The starting design is a 78-residue helical minibinder against serine acetyltransferase. Its second and third helices lie along a long helix near the target's C-terminus, and the third continues across neighbouring strands and loops.

Target sequence: MKRLRSIWERLKEDVQVVFERDPAARSVLEVVLCYSGLHAIWGYRIAHWFWEHDFRLIARLISQFVRFLTGVEIHPGAKIGRRLFIDHGMGVVIGETCEIGDDVTLYQGVTLGGTGKEKGKRHPTIGNNVLIASGAKVLGSFKIGDNSKIGAGSVVLREVPPNSTVVGIPGRVVVQNGRRVPNDLDHVNLPDPVADLLRSMQEQIDELKREVERLKGVRPVDDPSQGASTTESPRV

Starting binder: SFFDEMGPDGMEARRYLFPAARAIAAGQRVAAIPDDAGDLDLKRRTIEFYADEAQYNLVQAIITIMDWLDRKAEEERQ

The predicted pose of the binder on its target:
Amino acid sequence: MKRLRSIWERLKEDVQVVFERDPAARSVLEVVLCYSGLHAIWGYRIAHWFWEHDFRLIARLISQFVRFLTGVEIHPGAKIGRRLFIDHGMGVVIGETCEIGDDVTLYQGVTLGGTGKEKGKRHPTIGNNVLIASGAKVLGSFKIGDNSKIGAGSVVLREVPPNSTVVGIPGRVVVQNGRRVPNDLDHVNLPDPVADLLRSMQEQIDELKREVERLKGVRPVDDPSQGASTTESPRV
Amino acid sequence: SFFDEMGPDGMEARRYLFPAARAIAAGQRVAAIPDDAGDLDLKRRTIEFYADEAQYNLVQAIITIMDWLDRKAEEERQ
């Protein structure tokens, strides 16, 4: 009885969050049936339960099935707090050792991943009330501080203080504690041709990743369940 | 150039940028292969491999550049 009531309250909370954060949400039925970000979160919780009970293969299979249905890849090992909202969701990736606090918002194409060579805790820790805008990449085992915002398309490779806004490639703090951060303090002396080169290379990589996603759509459900471990290549 | 100004760190950054550029070009060549020319799943995995290699190397180059900028800024404050 208490367990079923608690599950029900969590499900209601998750639906409530969609209404609070998406002004386009119209009805509970629409949210439950049509919001793939919500489906991904619910699927993650089932997978996470199996992961925590040492049914890791089952957990991974559930996670991959949920990814197929929603376009959102959440590793079952991730630790996610309450009231996560994933808006649009396609291409969101959350790595195995991610930790995510409460009241976080993620837009489409966001990656919370590692840099490819680390063992153990290698994915970011996201604080509370953080917004990560579309296409941003947070890569490495550092913290994004509470109440911070990561601008669309940013590549964040270092810790972000609380109450900060980060933009760019490489990501830099442009607002902190409600005040604009001067460039001199942020030492952003990257010449325009170098910044253009880095941005162009990232755009070409993103295009290749979109091609990979297109090719997945050409081959629907012919997955032999071979354990993506292969290549469970560290998600970026 | 900026990388020449960076000295040895500029060489290190270039050592990551060249492989990143090569991986991008290789992935683009595979993407240009028609979908019906062979094993589509192999094509997809190969593009993904090159995209991941490019991403890794680009990130390492950016880290190298950022570390150098931090050191330069610290030296100027002293």

The binder's Ile24, Ile47 and Leu58 cover a hydrophobic stripe formed by target Met201, Ile205, Leu208 and Val212. Farther along, binder Ile62 and Met66 rest on target Leu157 and Pro170, while binder Asp67 and Asp70 pair with target Arg158. All structures and binding changes here are computed, not measured. Each variant is built on the baseline, the best design so far.

## Lys43 and Glu48

With arginine in place of both Lys43 and Glu48, predicted binding is neither stronger nor weaker. Position 43 leaves the like-charged target Arg214 but also loses Leu215. Arg48 still touches target Val212, though it sits near the positive Arg67. These effects may cancel, and the baseline stays.

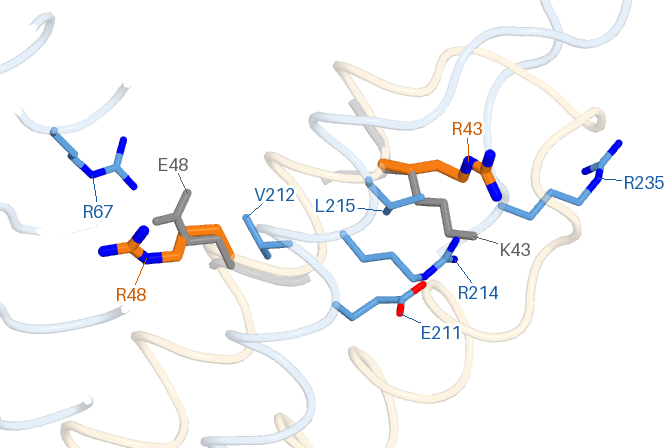
Arginine in place of Lys43 and Glu48, with old side chains gray, new ones orange, and target residues including Arg67, Val212 and Arg214 blue. These views use one predicted model apiece and draw its polar contacts as dashes; some don't hold up in repeat predictions, and the text doesn't count them.

## Phe2 and Leu58

Tyrosine in place of Phe2, with glutamate in place of Leu58, is predicted to hinder binding severely. Phe2 lay against target Leu190, Pro191 and Val194, and Leu58 against Met201, Gln202 and Ile205. The variant cannot be placed reliably. Burying a charge on the hydrophobic stripe is a likely cause, but neither mutation is tested alone.

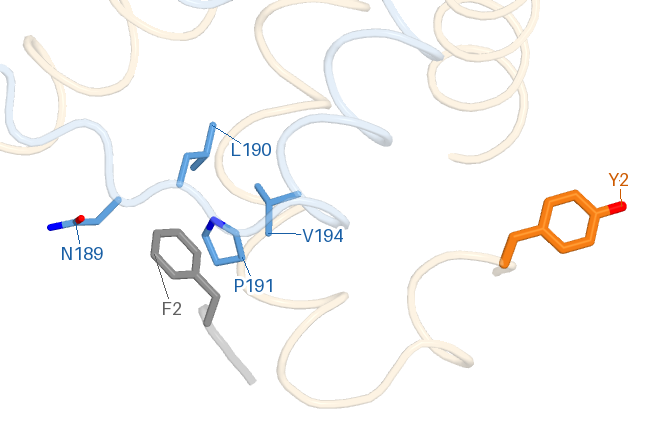
Tyrosine in place of Phe2, laid onto the earlier pose beside target Leu190, Pro191 and Val194.

## Leu40

With tyrosine in place of Leu40, the modelled complex is about as tight as the baseline. The ring keeps target Val218 and exchanges Leu215 for Arg219, apparently an even trade. Leucine stays.

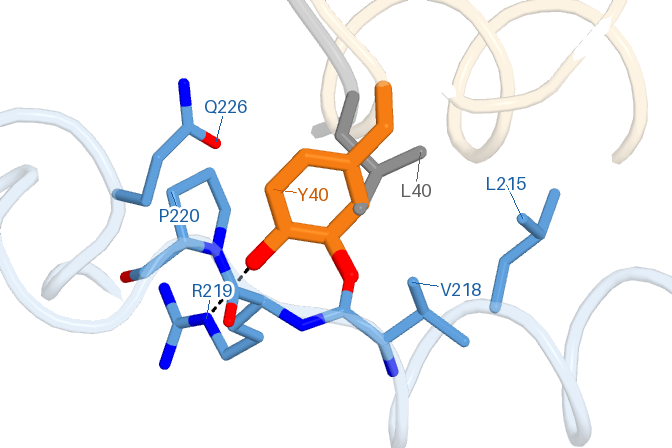
Tyrosine in place of Leu40, near target Leu215, Val218 and Arg219.

## Gln28

With valine in place of Gln28, predicted affinity is preserved. A hydrogen bond to target Gln204 gives way to a glancing contact with Leu208, suggesting that the bond is dispensable. The baseline is unchanged.

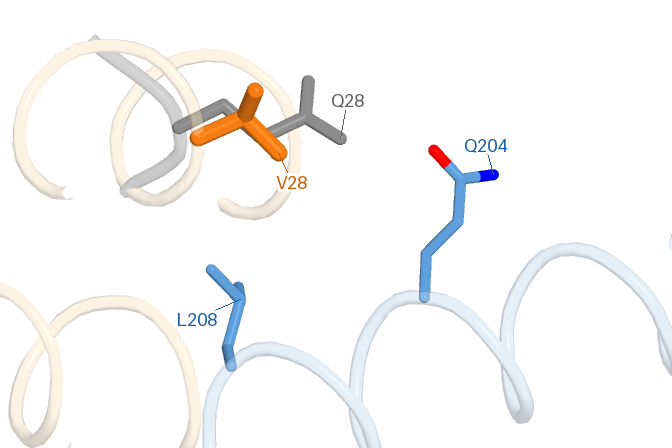
Valine in place of Gln28, with target Gln204 and Leu208.

## Ile63

Given methionine in place of Ile63, the binder is expected to bind better. Isoleucine only grazes target Leu157 and Arg158, and methionine grazes just Leu157, so the contacts do not explain the gain. Met63 joins the baseline.

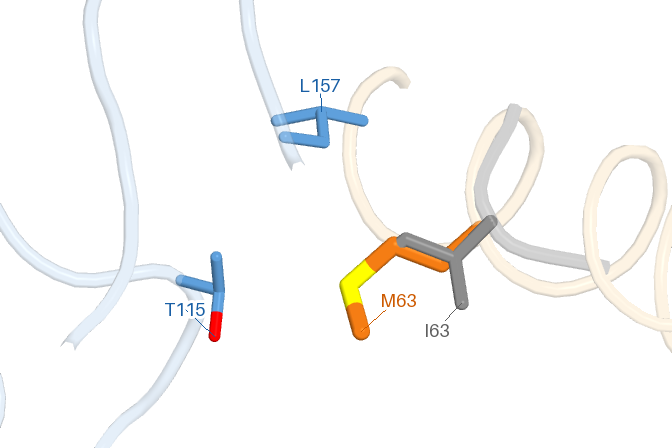
Methionine in place of Ile63, beside target Thr115 and Leu157.

## Asp41

The model suggests that alanine in place of Asp41 has little effect on recognition. Neither side chain holds a lasting contact with the target, which probably accounts for the tolerance. Aspartate stays.

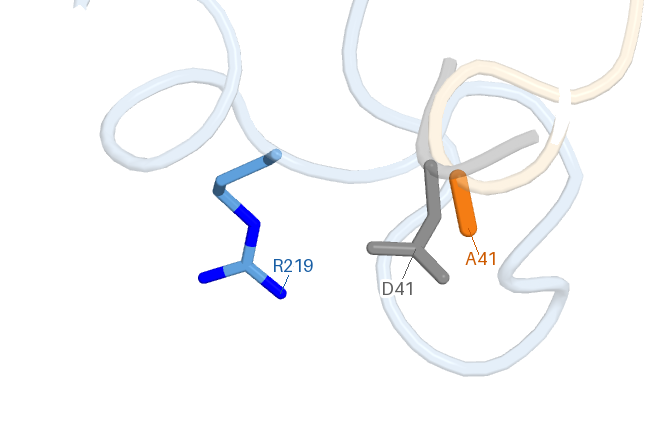
Alanine in place of Asp41, with target Arg219.

## Lys72

The variant with tryptophan in place of Lys72 is predicted to be the weaker binder. The indole keeps target Val188 and adds His187, but binder Val59 loses target Leu157. A bulky ring here may disturb the seating of the helix farther back.

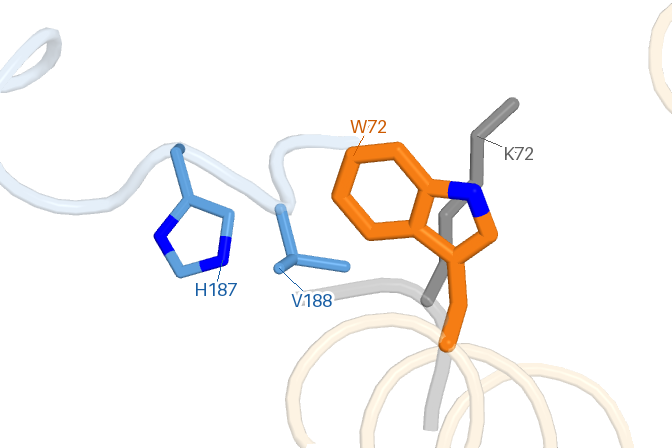
Tryptophan in place of Lys72, beside target His187 and Val188.

## Glu48

Isoleucine in place of Glu48 greatly hinders computed binding. Glutamate rested on target Val212, and the variant has no trustworthy pose to compare. Since arginine was tolerated alongside the change at 43, this site may prefer a long, flexible side chain with a polar tip to a β-branched hydrophobe.

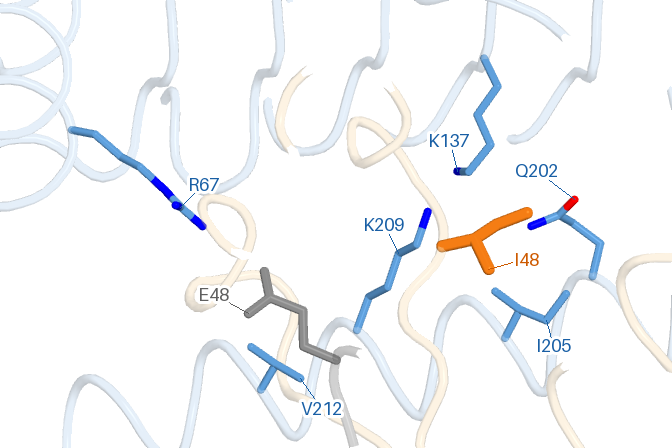
Isoleucine in place of Glu48, laid onto the earlier pose with target Arg67, Lys209 and Val212.

## Asp35 and Asp41

With leucine in place of Asp35 and asparagine in place of Asp41, the modelled complex is less tight. Asp35, in a binder loop, formed a salt bridge with target Arg214 while lying near the like-charged Glu211. Leucine merely brushes target Leu215, and position 41 still makes no stable contact. That points toward Leu35, though the pair does not isolate it.

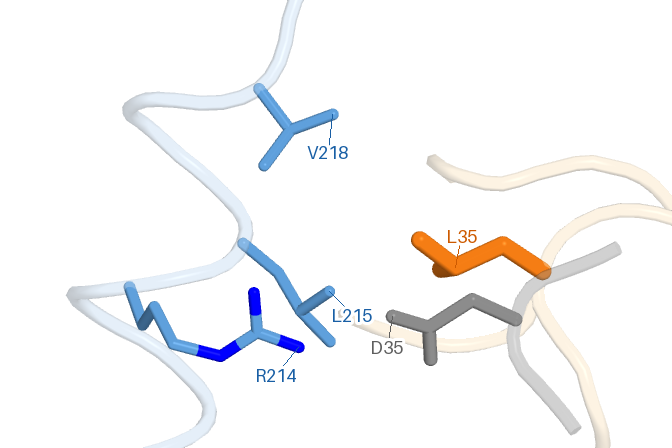
Leucine in place of Asp35, near target Arg214, Leu215 and Val218.

## Asp52 and Glu53

With asparagine in place of Asp52 and arginine in place of Glu53, predicted affinity climbs. Position 52 still skims target Lys209, and 53 has no steady partner. Elsewhere, binder Tyr16 gains a hydrogen bond to target Lys117 and binder Gln60 settles against the same lysine, although binder Val59 loses target Leu157. The benefit may be indirect, and both mutations enter the baseline.

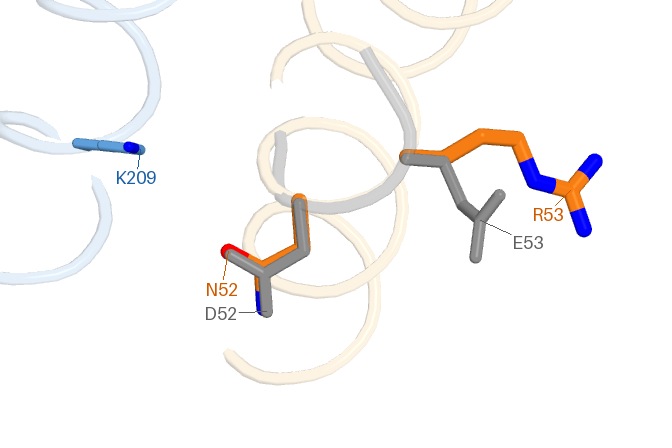
Asparagine in place of Asp52 and arginine in place of Glu53, with target Lys209.

## Gln55 and Met66

Given tyrosine in place of Gln55 and aspartate in place of Met66, the binder is expected to bind worse. Tyr55 reaches target Ile169 but forfeits hydrogen bonds to Gln202 and Lys209. Asp66 forms a salt bridge with target Arg158 but no longer covers Leu157 and Pro170. Binder Tyr16 also loses its hydrogen bond. Either mutation could be responsible.

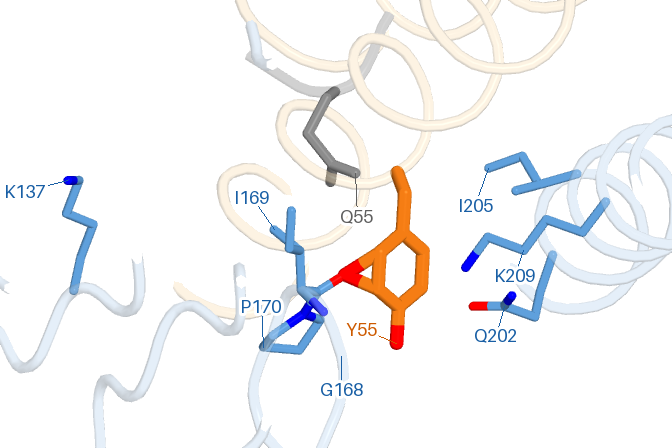
Tyrosine in place of Gln55, among target Ile169, Gln202, Ile205 and Lys209.

## Asp35 and Ile47

The model suggests that phenylalanine in place of Asp35, with leucine in place of Ile47, hinders recognition. Phe35 loses the bridge to target Arg214, and Leu47 trades target Leu208 for Glu211. The binder shifts, parting its Ala51 from target Leu208 and its Tyr16 from target Lys117. Poorer coverage of the stripe may matter, whichever mutation drives it.

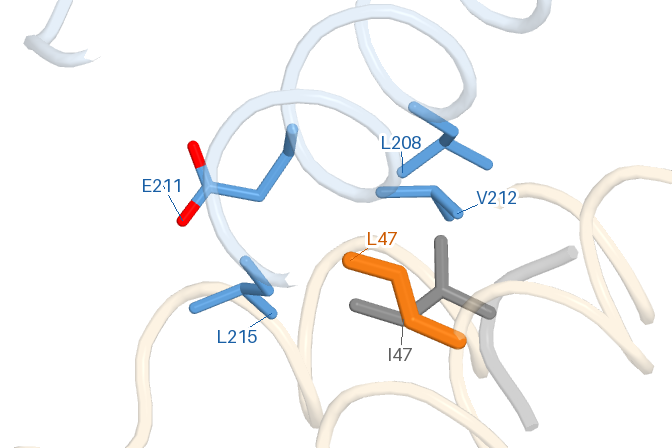
Leucine in place of Ile47, with target Leu208, Glu211 and Val212.

## Ile62

The variant with methionine in place of Ile62 is predicted to be the stronger binder. It retains target Leu157, Pro170 and Leu198 and adds Val155. The longer, unbranched chain probably fills this hydrophobic patch more completely. Met62 joins the baseline.

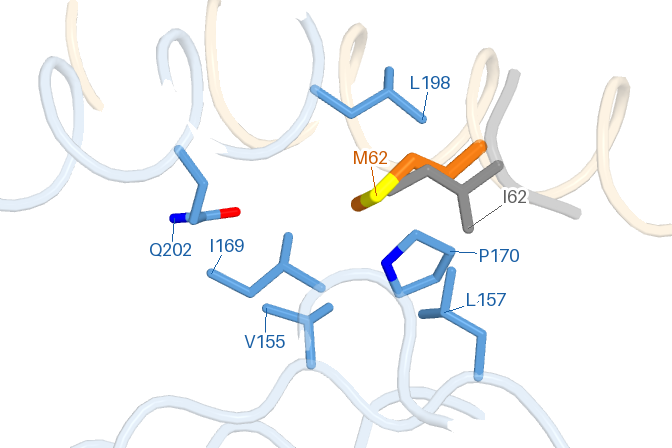
Methionine in place of Ile62, among target Val155, Leu157, Pro170 and Leu198.

## Arg45

Asparagine in place of Arg45 is predicted to hinder binding. Neither residue steadily touches the target, yet binder Tyr16 and Gln60 lose target Lys117, and binder Gln55 loses target Lys137. Asparagine is a poorer helix former, so it may unsettle the third helix.

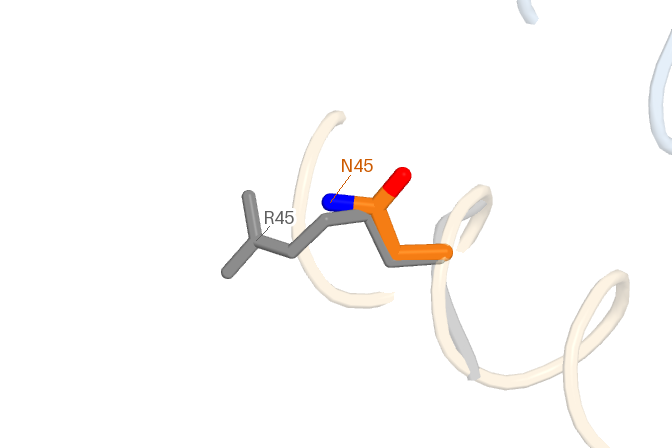
Asparagine in place of Arg45, with the old binder laid onto the new pose.

## Asp35

With glycine in place of Asp35, the modelled complex is about as tight as the baseline, which stays. The bridge to target Arg214 disappears, but so do two like-charge encounters: binder Asp35 with target Glu211, and binder Lys43 with target Arg214. Losing the bridge therefore seems insufficient to explain the leucine and phenylalanine results, where bulk or the accompanying mutations may be to blame.

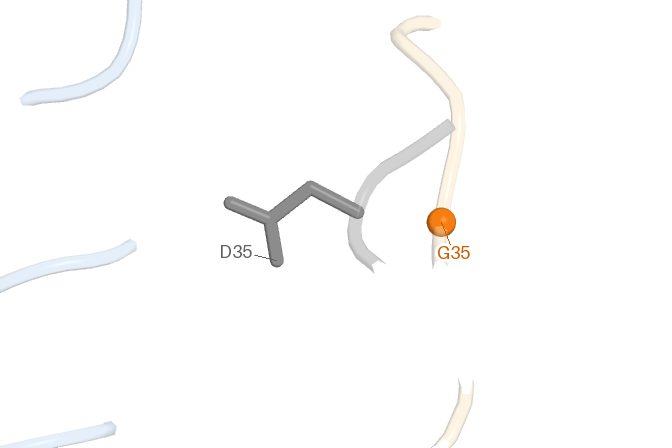
Glycine in place of Asp35, with the old binder laid onto the new pose.

## Ala20 and Ile47

With valine in place of Ala20 and tyrosine in place of Ile47, predicted affinity slips. Val20 meets target Met201 more fully, while Tyr47 keeps target Leu208 and reaches Glu211 and Leu215 but loses Val212. The ring may fit the stripe poorly, though valine could also contribute.

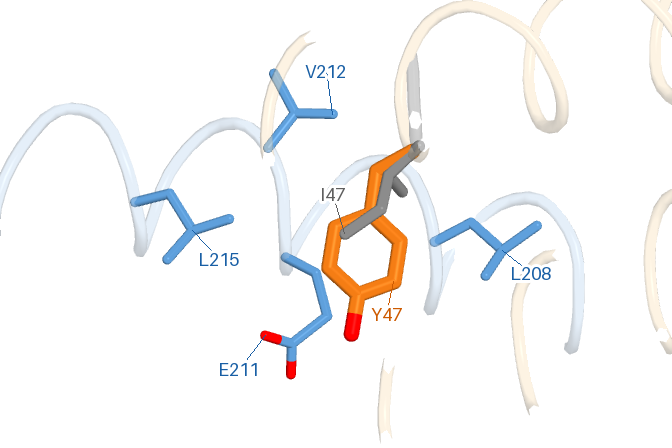
Tyrosine in place of Ile47, with target Leu208, Glu211, Val212 and Leu215.

## The final design

The best design carries Asn52, Arg53, Met62 and Met63. It is predicted to bind far better than the start, with a confidently modelled interface.

Final binder: SFFDEMGPDGMEARRYLFPAARAIAAGQRVAAIPDDAGDLDLKRRTIEFYANRAQYNLVQAMMTIMDWLDRKAEEERQ

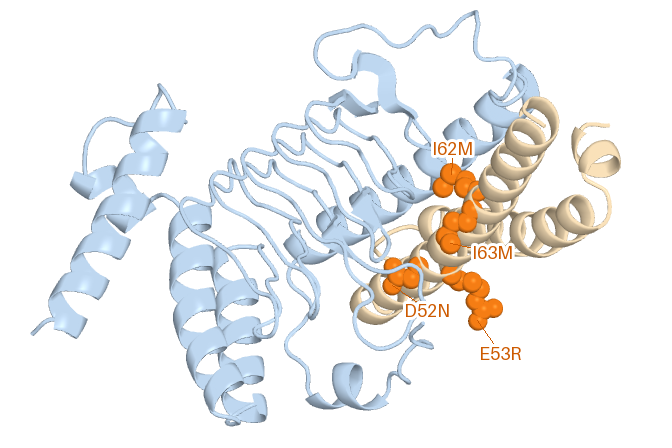
The final complex, target pale blue and binder pale orange, with side chains that differ from the start as orange spheres.

The predictions favor a hydrophobic binder face, formed by Leu17, Ile24, Ile47 and Leu58, along the target helix, and methionines at 62 and 66 over target Leu157 and Pro170. Around this core, binder Gln55 hydrogen-bonds to target Gln202 and Lys209, binder Tyr16 and Gln60 engage target Lys117, and binder Asp67 and Asp70 pair with target Arg158. Met63 and the Asn52–Arg53 pair are also favored, for less evident reasons.

Binder positions 28, 40 and 41 tolerate the single mutations tried, and 35 accepts glycine. The predictions argue against isoleucine at 48, asparagine at 45 and tryptophan at 72. Less certainly, because the mutations came in pairs, they disfavor acidic residues at 58 or 66, tyrosine at 55, bulky hydrophobes at 35, and replacements for Ile47 that no longer span target Leu208 and Val212.